# Editing an antibody Fv against a putative restriction endonuclease

The starting design is an antibody Fv modelled against a putative restriction endonuclease from Thermodesulfobacteriota. Every structure and binding call here comes from prediction, and nothing has been measured.

Target sequence: MALTSSSLYHSAIAINIGGELVKQKEFRAHSELTVVIDGADYQPDLSVYKRKILHFISEQDEPKTEELPLLAIEIVSPSQTMNELIKKAEFYVGSGVPSVWIVHPQTHSITVKSQVETKIYHEGVLEDMTGIKVDLGVVFED

Starting design: VH: EVKLEESGGGLVQPGGSMKLSCAASGFTFSEHTADWVRQSPEKGLEWVAEIGSKLLDYAIHYAESVKGRFTVSRDDSKSSVYLQMNSLRAEDTGIYYCSGKYLVYWGQGTLVTVSA VL: QVVLTQSPGIMSASPGEKVTITCSASSSVRAIYWFQQKPGTSPKLWIYSASFLFSGVPARFRGSGSGTSYSLTISRMEAEDAATYYCQQRSISSVTFGGGTKLEIK

In silico complex, binder last:
């Protein structure tokens, strides 16, 4: 699995999303955590889990997880095609990830994809089926 | 309205062959993985085969019980998925369901009976 | 291959009773799906990704669990809930179903 390519807009939006996610204490967000699915490595730009205590001072840190996130977030960068990101999102959904967001910097929109529907948000507060929320005004704030 | 319609089932002798078809409508078939699932009183629900969408490079997987004997295929221009079943055995008897979008959409099933 | 063992195989419940159906996996699974099937009909996706209710599923249903242990709970049994319930898991190499739990109304 190739590392996710970053860009000026991609990196700024990733932090804006992270800021919205860290406020939600029911969940734990990760940046670029490697998730192992059926023996292969995948690295969403952001991933969100039900919160559990990690005990940062313990020696139980790991380079990868086999636990699927509630939400995988992919942020479009200039070097990626939409087909590549749609394929990745379909794979995450088929693997059991409840929610996948494709974040589109150029259109200031977020596509939420799940096993049951696809919905595009252009403004306001997004809340997906997992209860995870972001304010698109904050996400895309320049 | 989403609809999946299986056809091609019937009575066949052990060692024989049969091809099942499934026609889809009411959704963009080409964007979704398609599956075959069968059901019998003895085994309950049993997944048989899966064929991915074009975006997944049409990846194919089979249950071990049918590998080498069954071939799944699809024709996106006809919104259809097929199951070629060869070297049929009595334990292949059951209702065969076509399913789409990772088992979200289901047809009504077609009965396959393998009996001498 | 992951084997899913459902318990009980068959049970009855009176209207208003709490019902719990379990699904045990032979090894840790990524996610569990639940299907409801009534006689003469095809299965219907009921609960996806362990705990999320599919569209149209009554709020009295709940899914829970992780790792190797999962359950489907009905907080208050209704006559329309009588059906067979199957758990299912998916991996890249295979999809497997549990043996089913037949739930009857008393």
């Amino acid at each position: 699995m190739a590392l996710t390519s970053s860009s000026l807009y991609h990196s700024a939006i990733a932090i804006n999303i992270g800021g919205e996610l860290v406020k939600q204490k029911e969940f734990r967000a990760h940046s670029e955590l490697t998730v192992v699915i059926d023996g292969a490595d995948y690295q969403p730009d952001l991933s969100v889990y039900k919160r559990k205590i990690l005990h940062f001072i313990s020696e139980q840190d790991e380079p990868k997880t086999e636990e699927l996130p509630l939400l995988a977030i992919e942020i479009v960068s200039p070097s990626q095609t939409m087909n590549e990101l749609i394929k990745k999102a379909e794979f995450y959904v088929g693997s059991g990830v409840p929610s996948v967001w494709i974040v589109h910097p150029q259109t200031h929109s977020i596509t939420v994809k799940s096993q049951v529907e696809t919905k595009i948000y252009h403004e306001g507060v997004l809340e997906d089926m997992t209860g995870i929320k972001v304010d698109l005004g904050v996400v895309f704030e320049d | 309205e989403v609809k999946l319609e299986e056809s091609g089932g019937g009575l066949v002798q052990p060692g024989g062959s049969m091809k099942l078809s499934c026609a889809a409508s009411g959704f963009t078939f080409s964007e979704h993985t398609a599956d075959w699932v069968r059901q019998s009183p003895e085994k309950g629900l049993e997944w048989v085969a899966e064929i991915g969408s074009k975006l997944l490079d049409y990846a194919i997987h089979y249950a071990e019980s049918v590998k080498g004997r069954f071939t799944v295929s699809r024709d996106d221009s006809k919104s259809s998925v097929y199951l070629q079943m060869n070297s049929l055995r009595a334990e292949d008897t059951g209702i065969y369901y076509c399913s789409g979008k990772y088992l979200v959409y289901w047809g009504q099933g077609t009965l396959v009976t393998v009996s001498a | 291959q992951v084997v899913l063992t459902q318990s009980p195989g068959i049970m009855s419940a009176s209207p208003g009773e709490k019902v719990t159906i379990t699904c045990s996996a032979s090894s840790s699974v990524r996610a569990i799906y639940w299907f409801q099937q009534k006689p003469g009909t095809s299965p219907k996706l009921w609960i996806y990704s362990a705990s999320f209710l599919f569209s149209g599923v009554p709020a009295r249903f709940r899914g829970s669990g992780s790792g190797t242990s999962y359950s489907l709970t009905i907080s208050r049994m209704e006559a329309e809930d009588a059906a067979t319930y199957y758990c299912q898991q998916r991996s890249i190499s295979s999809v497997t179903f549990g043996g089913g739990t037949k739930l009857e109304i008393k």

Numbering runs sequentially along each chain, without an antibody scheme. Binder residues carry VH or VL, and unprefixed residues belong to the target.

The heavy chain meets a target helix, with VH L55 against N83, VH D57 salt-bridged to K87, and VH Y102 over E90 and G94. VH K101 hydrogen-bonds to the loop backbone at Q115 and V116. In the light chain, VL S49 and VL F52 sit beside P98, while VL R30 and VL I92 reach I37 and D38, respectively.

## Design 1: VH Y102W, VL R30K and VL A50T

Besides covering E90 and G94, VH Y102 hydrogen-bonds through its backbone to Q115. VL R30 rests on I37 and L68, and VL A50 has no consistent partner. There is reason to expect that these edits make binding stronger, and this becomes the current lead.

VL K30 forms a salt bridge with E66 and hydrogen-bonds to the backbone of V36 and E66. VH W102 lies against G94 and Q115, keeping the backbone bond, while VL T50 stays unengaged. The lysine's polar network is a plausible source of the gain, though no edit is isolated.

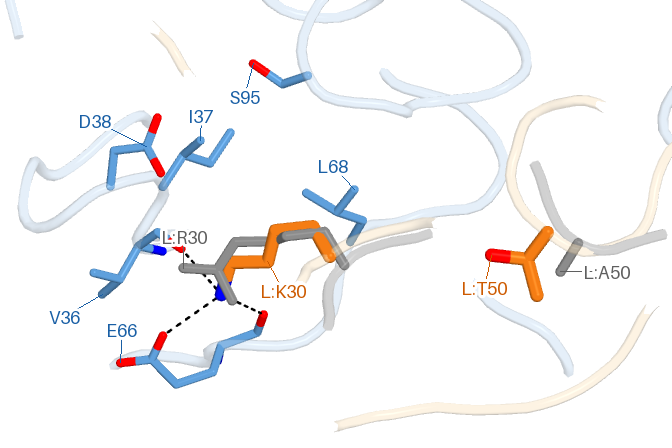
VL R30K and VL A50T with V36, E66 and L68, showing old side chains in gray, new ones in orange and target residues in blue. Throughout, dashed lines are the polar contacts of just the one model drawn; the text counts only contacts that most of the models share.

## Design 2: VL S49I and VL F52I

VL S49 hydrogen-bonds to the G96 backbone and touches P98, while VL F52 nestles among L70, P98, M129 and T130. When introduced into this binder, the isoleucines are predicted to impair binding severely, so neither is kept.

The Fv can no longer be placed reliably. Isoleucine lacks serine's hydroxyl and phenylalanine's flat ring, and either loss could matter.

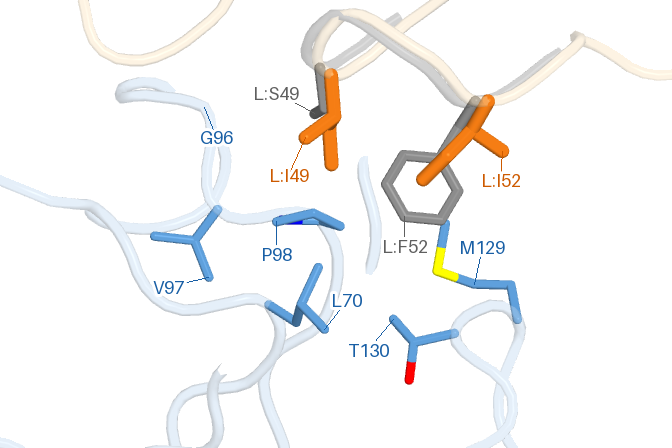
VL S49I and VL F52I laid onto the earlier pose, beside G96, P98 and M129.

## Design 3: VL A31R and VL Y48F

VL A31 grazes G96, and the framework residue VL Y48 leans on Q115 and V116. According to the prediction, these edits make the binder much worse at holding the target. The current lead stands.

VL R31 reaches L68 and bonds to the backbone of P69 and G96, while VL F48 adds P98 and M129. These extra contacts do not explain the loss, although burying arginine's charge may be costly.

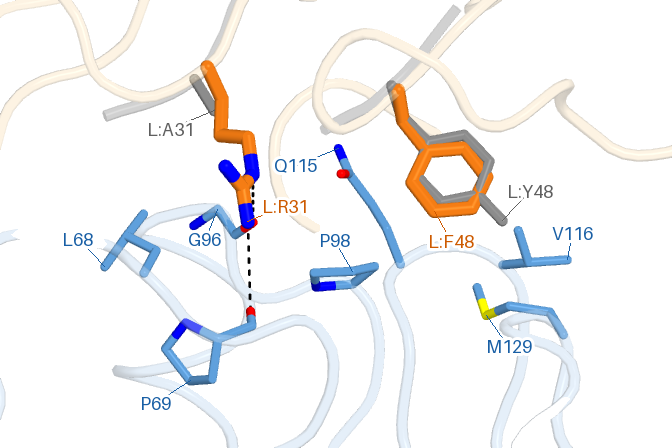
VL A31R and VL Y48F with P69, G96, P98 and Q115.

## Design 4: VH D57W and VL K30R

VH D57 pairs with K87, and VL K30 with E66. The computed call on replacing both is far worse, and the edits are dropped.

No dependable pose emerges. Tryptophan cannot complement the charge of K87, and arginine at VL 30 lacked the E66 bridge in the starting design, so both salt bridges may be gone.

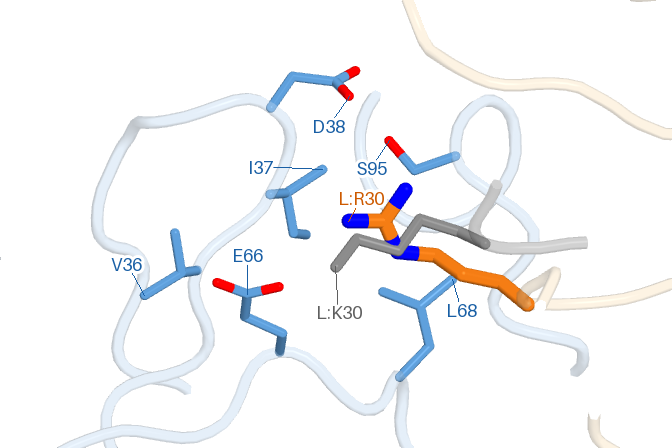
VL K30R with V36, E66 and L68.

## Design 5: VL Y48Q and VL F54Y

Both original rings touch V116, and VL Y48 also meets Q115. There is reason to expect that these edits make binding neither appreciably stronger nor weaker, so the current lead stays.

VL Q48 hydrogen-bonds to Q115 and touches M129, while VL Y54 remains on V116. A polar contact may compensate for the lost ring at VL 48.

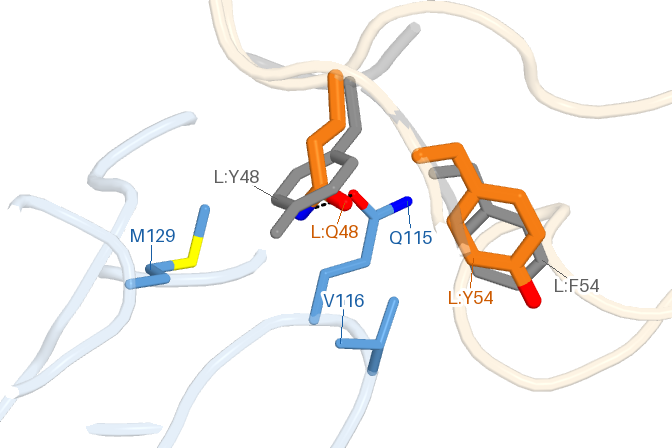
VL Y48Q and VL F54Y with Q115, V116 and M129.

## Design 6: VH T33N and VL S91T

VH T33 makes no lasting contact, and VL S91 only brushes D38. Introduced together, the edits improve predicted binding, and both enter the current lead.

VH N33 is still unengaged and VL T91 still only brushes D38. The contacts leave the gain unexplained, though an effect on loop shape is possible.

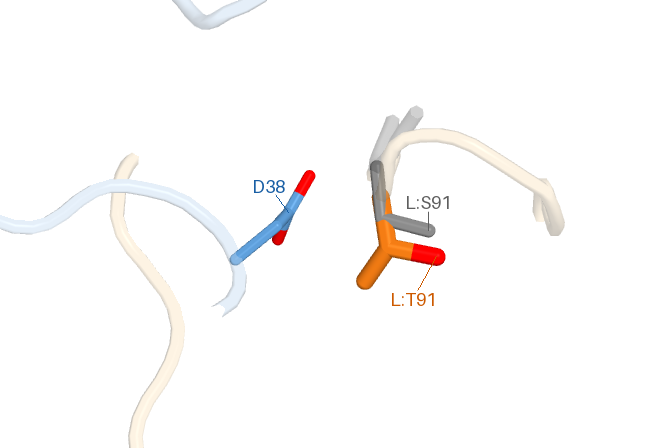
VL S91T beside D38.

## Design 7: VL Y48F and VL F52E

VL Y48 lies against Q115 and V116, and VL F52 against P98, M129 and T130. According to the prediction, this pair leaves the binder far worse at holding the target, and it is discarded.

VL F48 shifts to P98 and M129, while VL E52 merely skims K50, L70 and M129. New contacts elsewhere, including a bond from VL R90 to the G94 backbone, do not compensate. A carboxylate probably suits this largely nonpolar patch poorly.

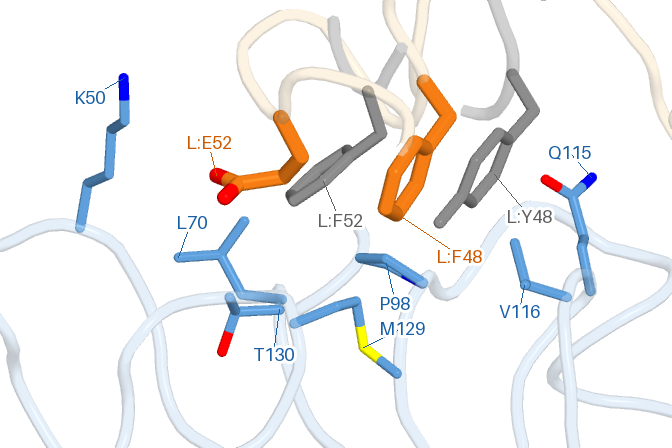
VL Y48F and VL F52E with L70, P98, V116 and M129.

## Design 8: VH W102Y and VL F52Y

In the current lead, VH W102 covers E90 and G94 and hydrogen-bonds to E90, while VL F52 sits as before. The modelled call is far worse, so both residues stay.

VH Y102 keeps the backbone bond to Q115 but loses E90, and VL Y33 loses a hydrogen bond to the G96 backbone. VL Y52 retains the phenylalanine's partners. The missing bonds may account for the drop, or the added hydroxyl may fit its nonpolar surroundings badly.

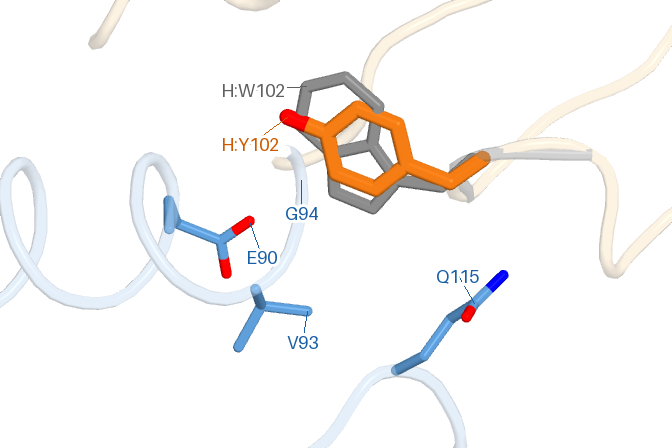
VH W102Y with E90, G94 and Q115.

## Design 9: VL S49Y and VL F52I

These edits replace the serine bonded to G96 and the ring resting on P98, M129 and T130. There is reason to expect much weaker binding, and the current lead is unchanged.

The model finds no convincing placement. Tyrosine may be too bulky where serine approaches the backbone, but VL F52I, shared with design 2, could equally be responsible.

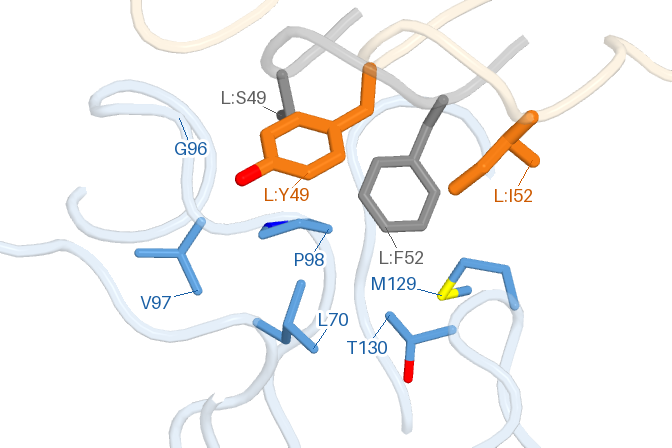
VL S49Y and VL F52I with G96, P98 and M129.

## Design 10: VH L55D and VL K30I

VH L55 rests on K87, and VL K30 bonds to V36 and E66. When introduced into this binder, these edits are predicted to impair binding greatly, and neither is carried forward.

VH D55 makes only glancing contact with I86 and K87. VL I30 touches I37 and L68 but cannot form the lysine's bonds. Lost polar anchoring and looser helix packing may both contribute.

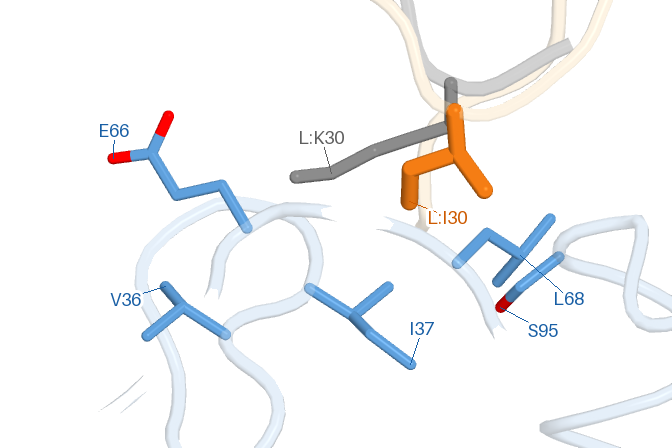
VL K30I with V36, I37, E66 and L68.

## Design 11: VH G52Q and VL F54V

VH G52 has no regular target partner, and VL F54 sits on V116. According to the prediction, the edits make the binder better at holding the target, and this becomes the current lead.

VH Q52 stays unengaged, and VL V54 scarcely reaches V116. Elsewhere, VH L56 now meets E90 and VL Y33 meets Q115, suggesting an indirect gain from the Fv settling differently.

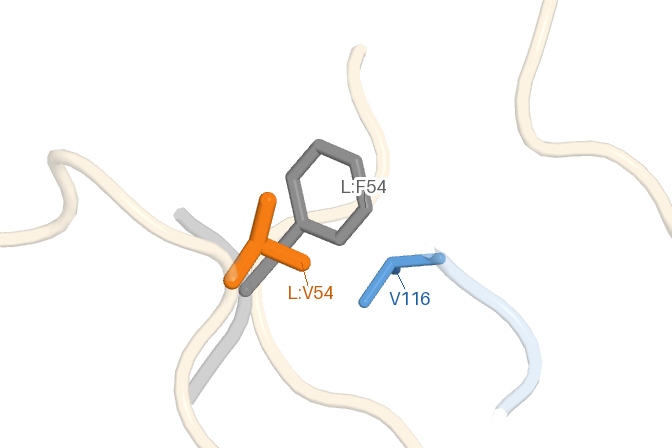
VL F54V beside V116.

## Design 12: VL Y48V, VL S49R and VL I92W

VL Y48 contacts Q115 and V116, VL S49 bonds to G96, and VL I92 lies against D38, bonding to it through its own backbone. The predicted call is far worse, and all three edits are dropped.

The pose is too uncertain to read. Crowding by arginine or tryptophan is plausible, as is a gap left by valine.

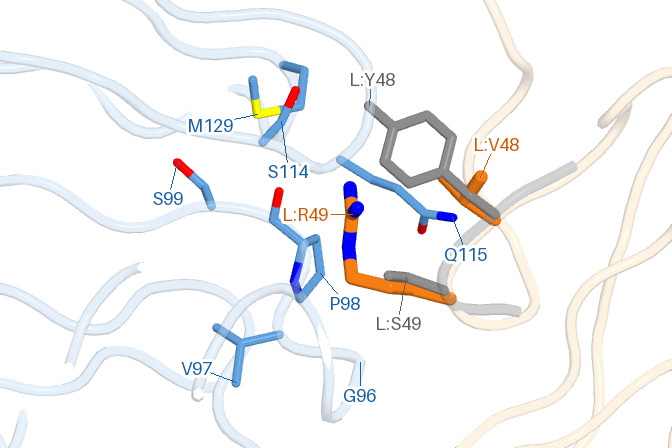
VL Y48V and VL S49R laid onto the earlier pose, beside G96, P98 and Q115.

## Design 13: VL Y33E and VL S49F

Both original residues hydrogen-bond to the G96 backbone, with VL Y33 also touching Q115 and VL S49 touching P98. There is reason to expect that the edits make binding far weaker, so the current lead remains.

VL E33 hardly reaches Q115, and VL F49 lies on L70 and P98. Neither bonds to G96, and VL K30 loses its E66 salt bridge and V36 bond. Releasing G96 may shift the light chain more widely.

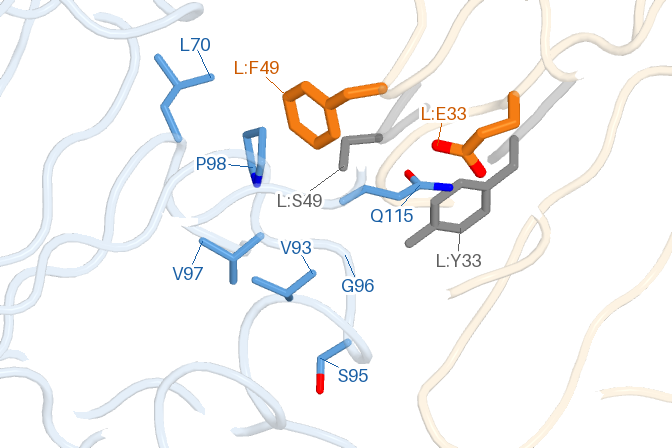
VL Y33E and VL S49F with L70, G96, P98 and Q115.

## Design 14: VH L55F and VH V104A

VH L55 touches I86 and K87, and VH V104 touches Q115. Introduced together, the edits have essentially no effect on predicted binding and are not adopted.

VH F55 extends to N83, while VH A104 largely withdraws from Q115, which VH K101 and VL L45 now contact. VH W102 loses its packing against E90. The gains and losses may simply cancel.

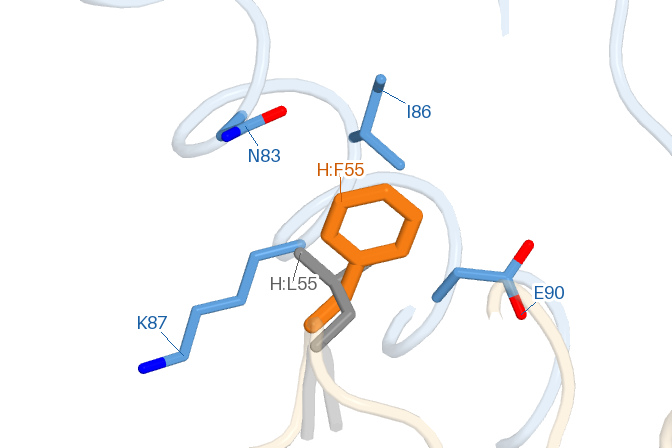
VH L55F with N83, I86 and K87.

## The final design

Design 11 is the best overall, with a confidently modelled interface and far better predicted binding than the start. It carries VH T33N, VH G52Q, VH Y102W, VL R30K, VL A50T, VL F54V and VL S91T.

Final sequence: VH: EVKLEESGGGLVQPGGSMKLSCAASGFTFSEHNADWVRQSPEKGLEWVAEIQSKLLDYAIHYAESVKGRFTVSRDDSKSSVYLQMNSLRAEDTGIYYCSGKWLVYWGQGTLVTVSA VL: QVVLTQSPGIMSASPGEKVTITCSASSSVKAIYWFQQKPGTSPKLWIYSTSFLVSGVPARFRGSGSGTSYSLTISRMEAEDAATYYCQQRTISSVTFGGGTKLEIK

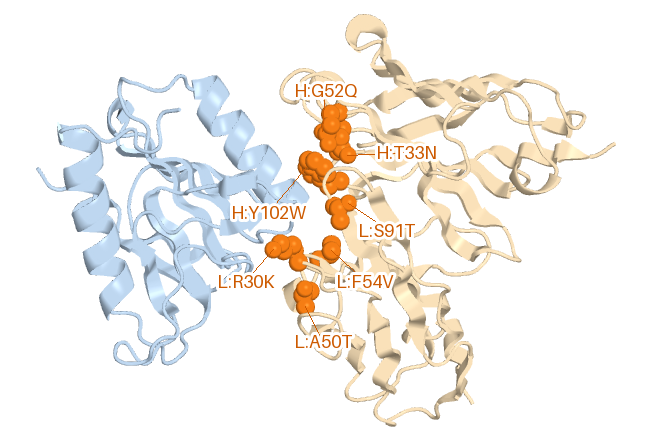
The whole final complex, with the target pale blue, the binder pale orange and side chains that differ from the start as orange spheres.

## What this target wants from a binder

Because edits always came in groups, preferences at single positions are inferences. In the light chain, the predictions favor VL Y33 and the small VL S49 hydrogen-bonding to the G96 backbone, a nonpolar ring at VL F52 against P98 and M129, and VL K30 paired with E66. In the heavy chain, they favor VH W102 spanning E90 to Q115, an acid at VH D57 facing K87, and leucine or phenylalanine at VH 55. VH K101 and VL I92 add hydrogen bonds to V116 and D38, though their side-chain needs remain unclear.

There appears to be room for glutamine at VL 48 and smaller residues at VL 54 and VH 104, and positions with little direct contact are worth exploring. The predictions disfavor designs that enlarge VL S49, replace VL F52, put arginine at VL 31 or give up the salt bridges, even when new contacts appear.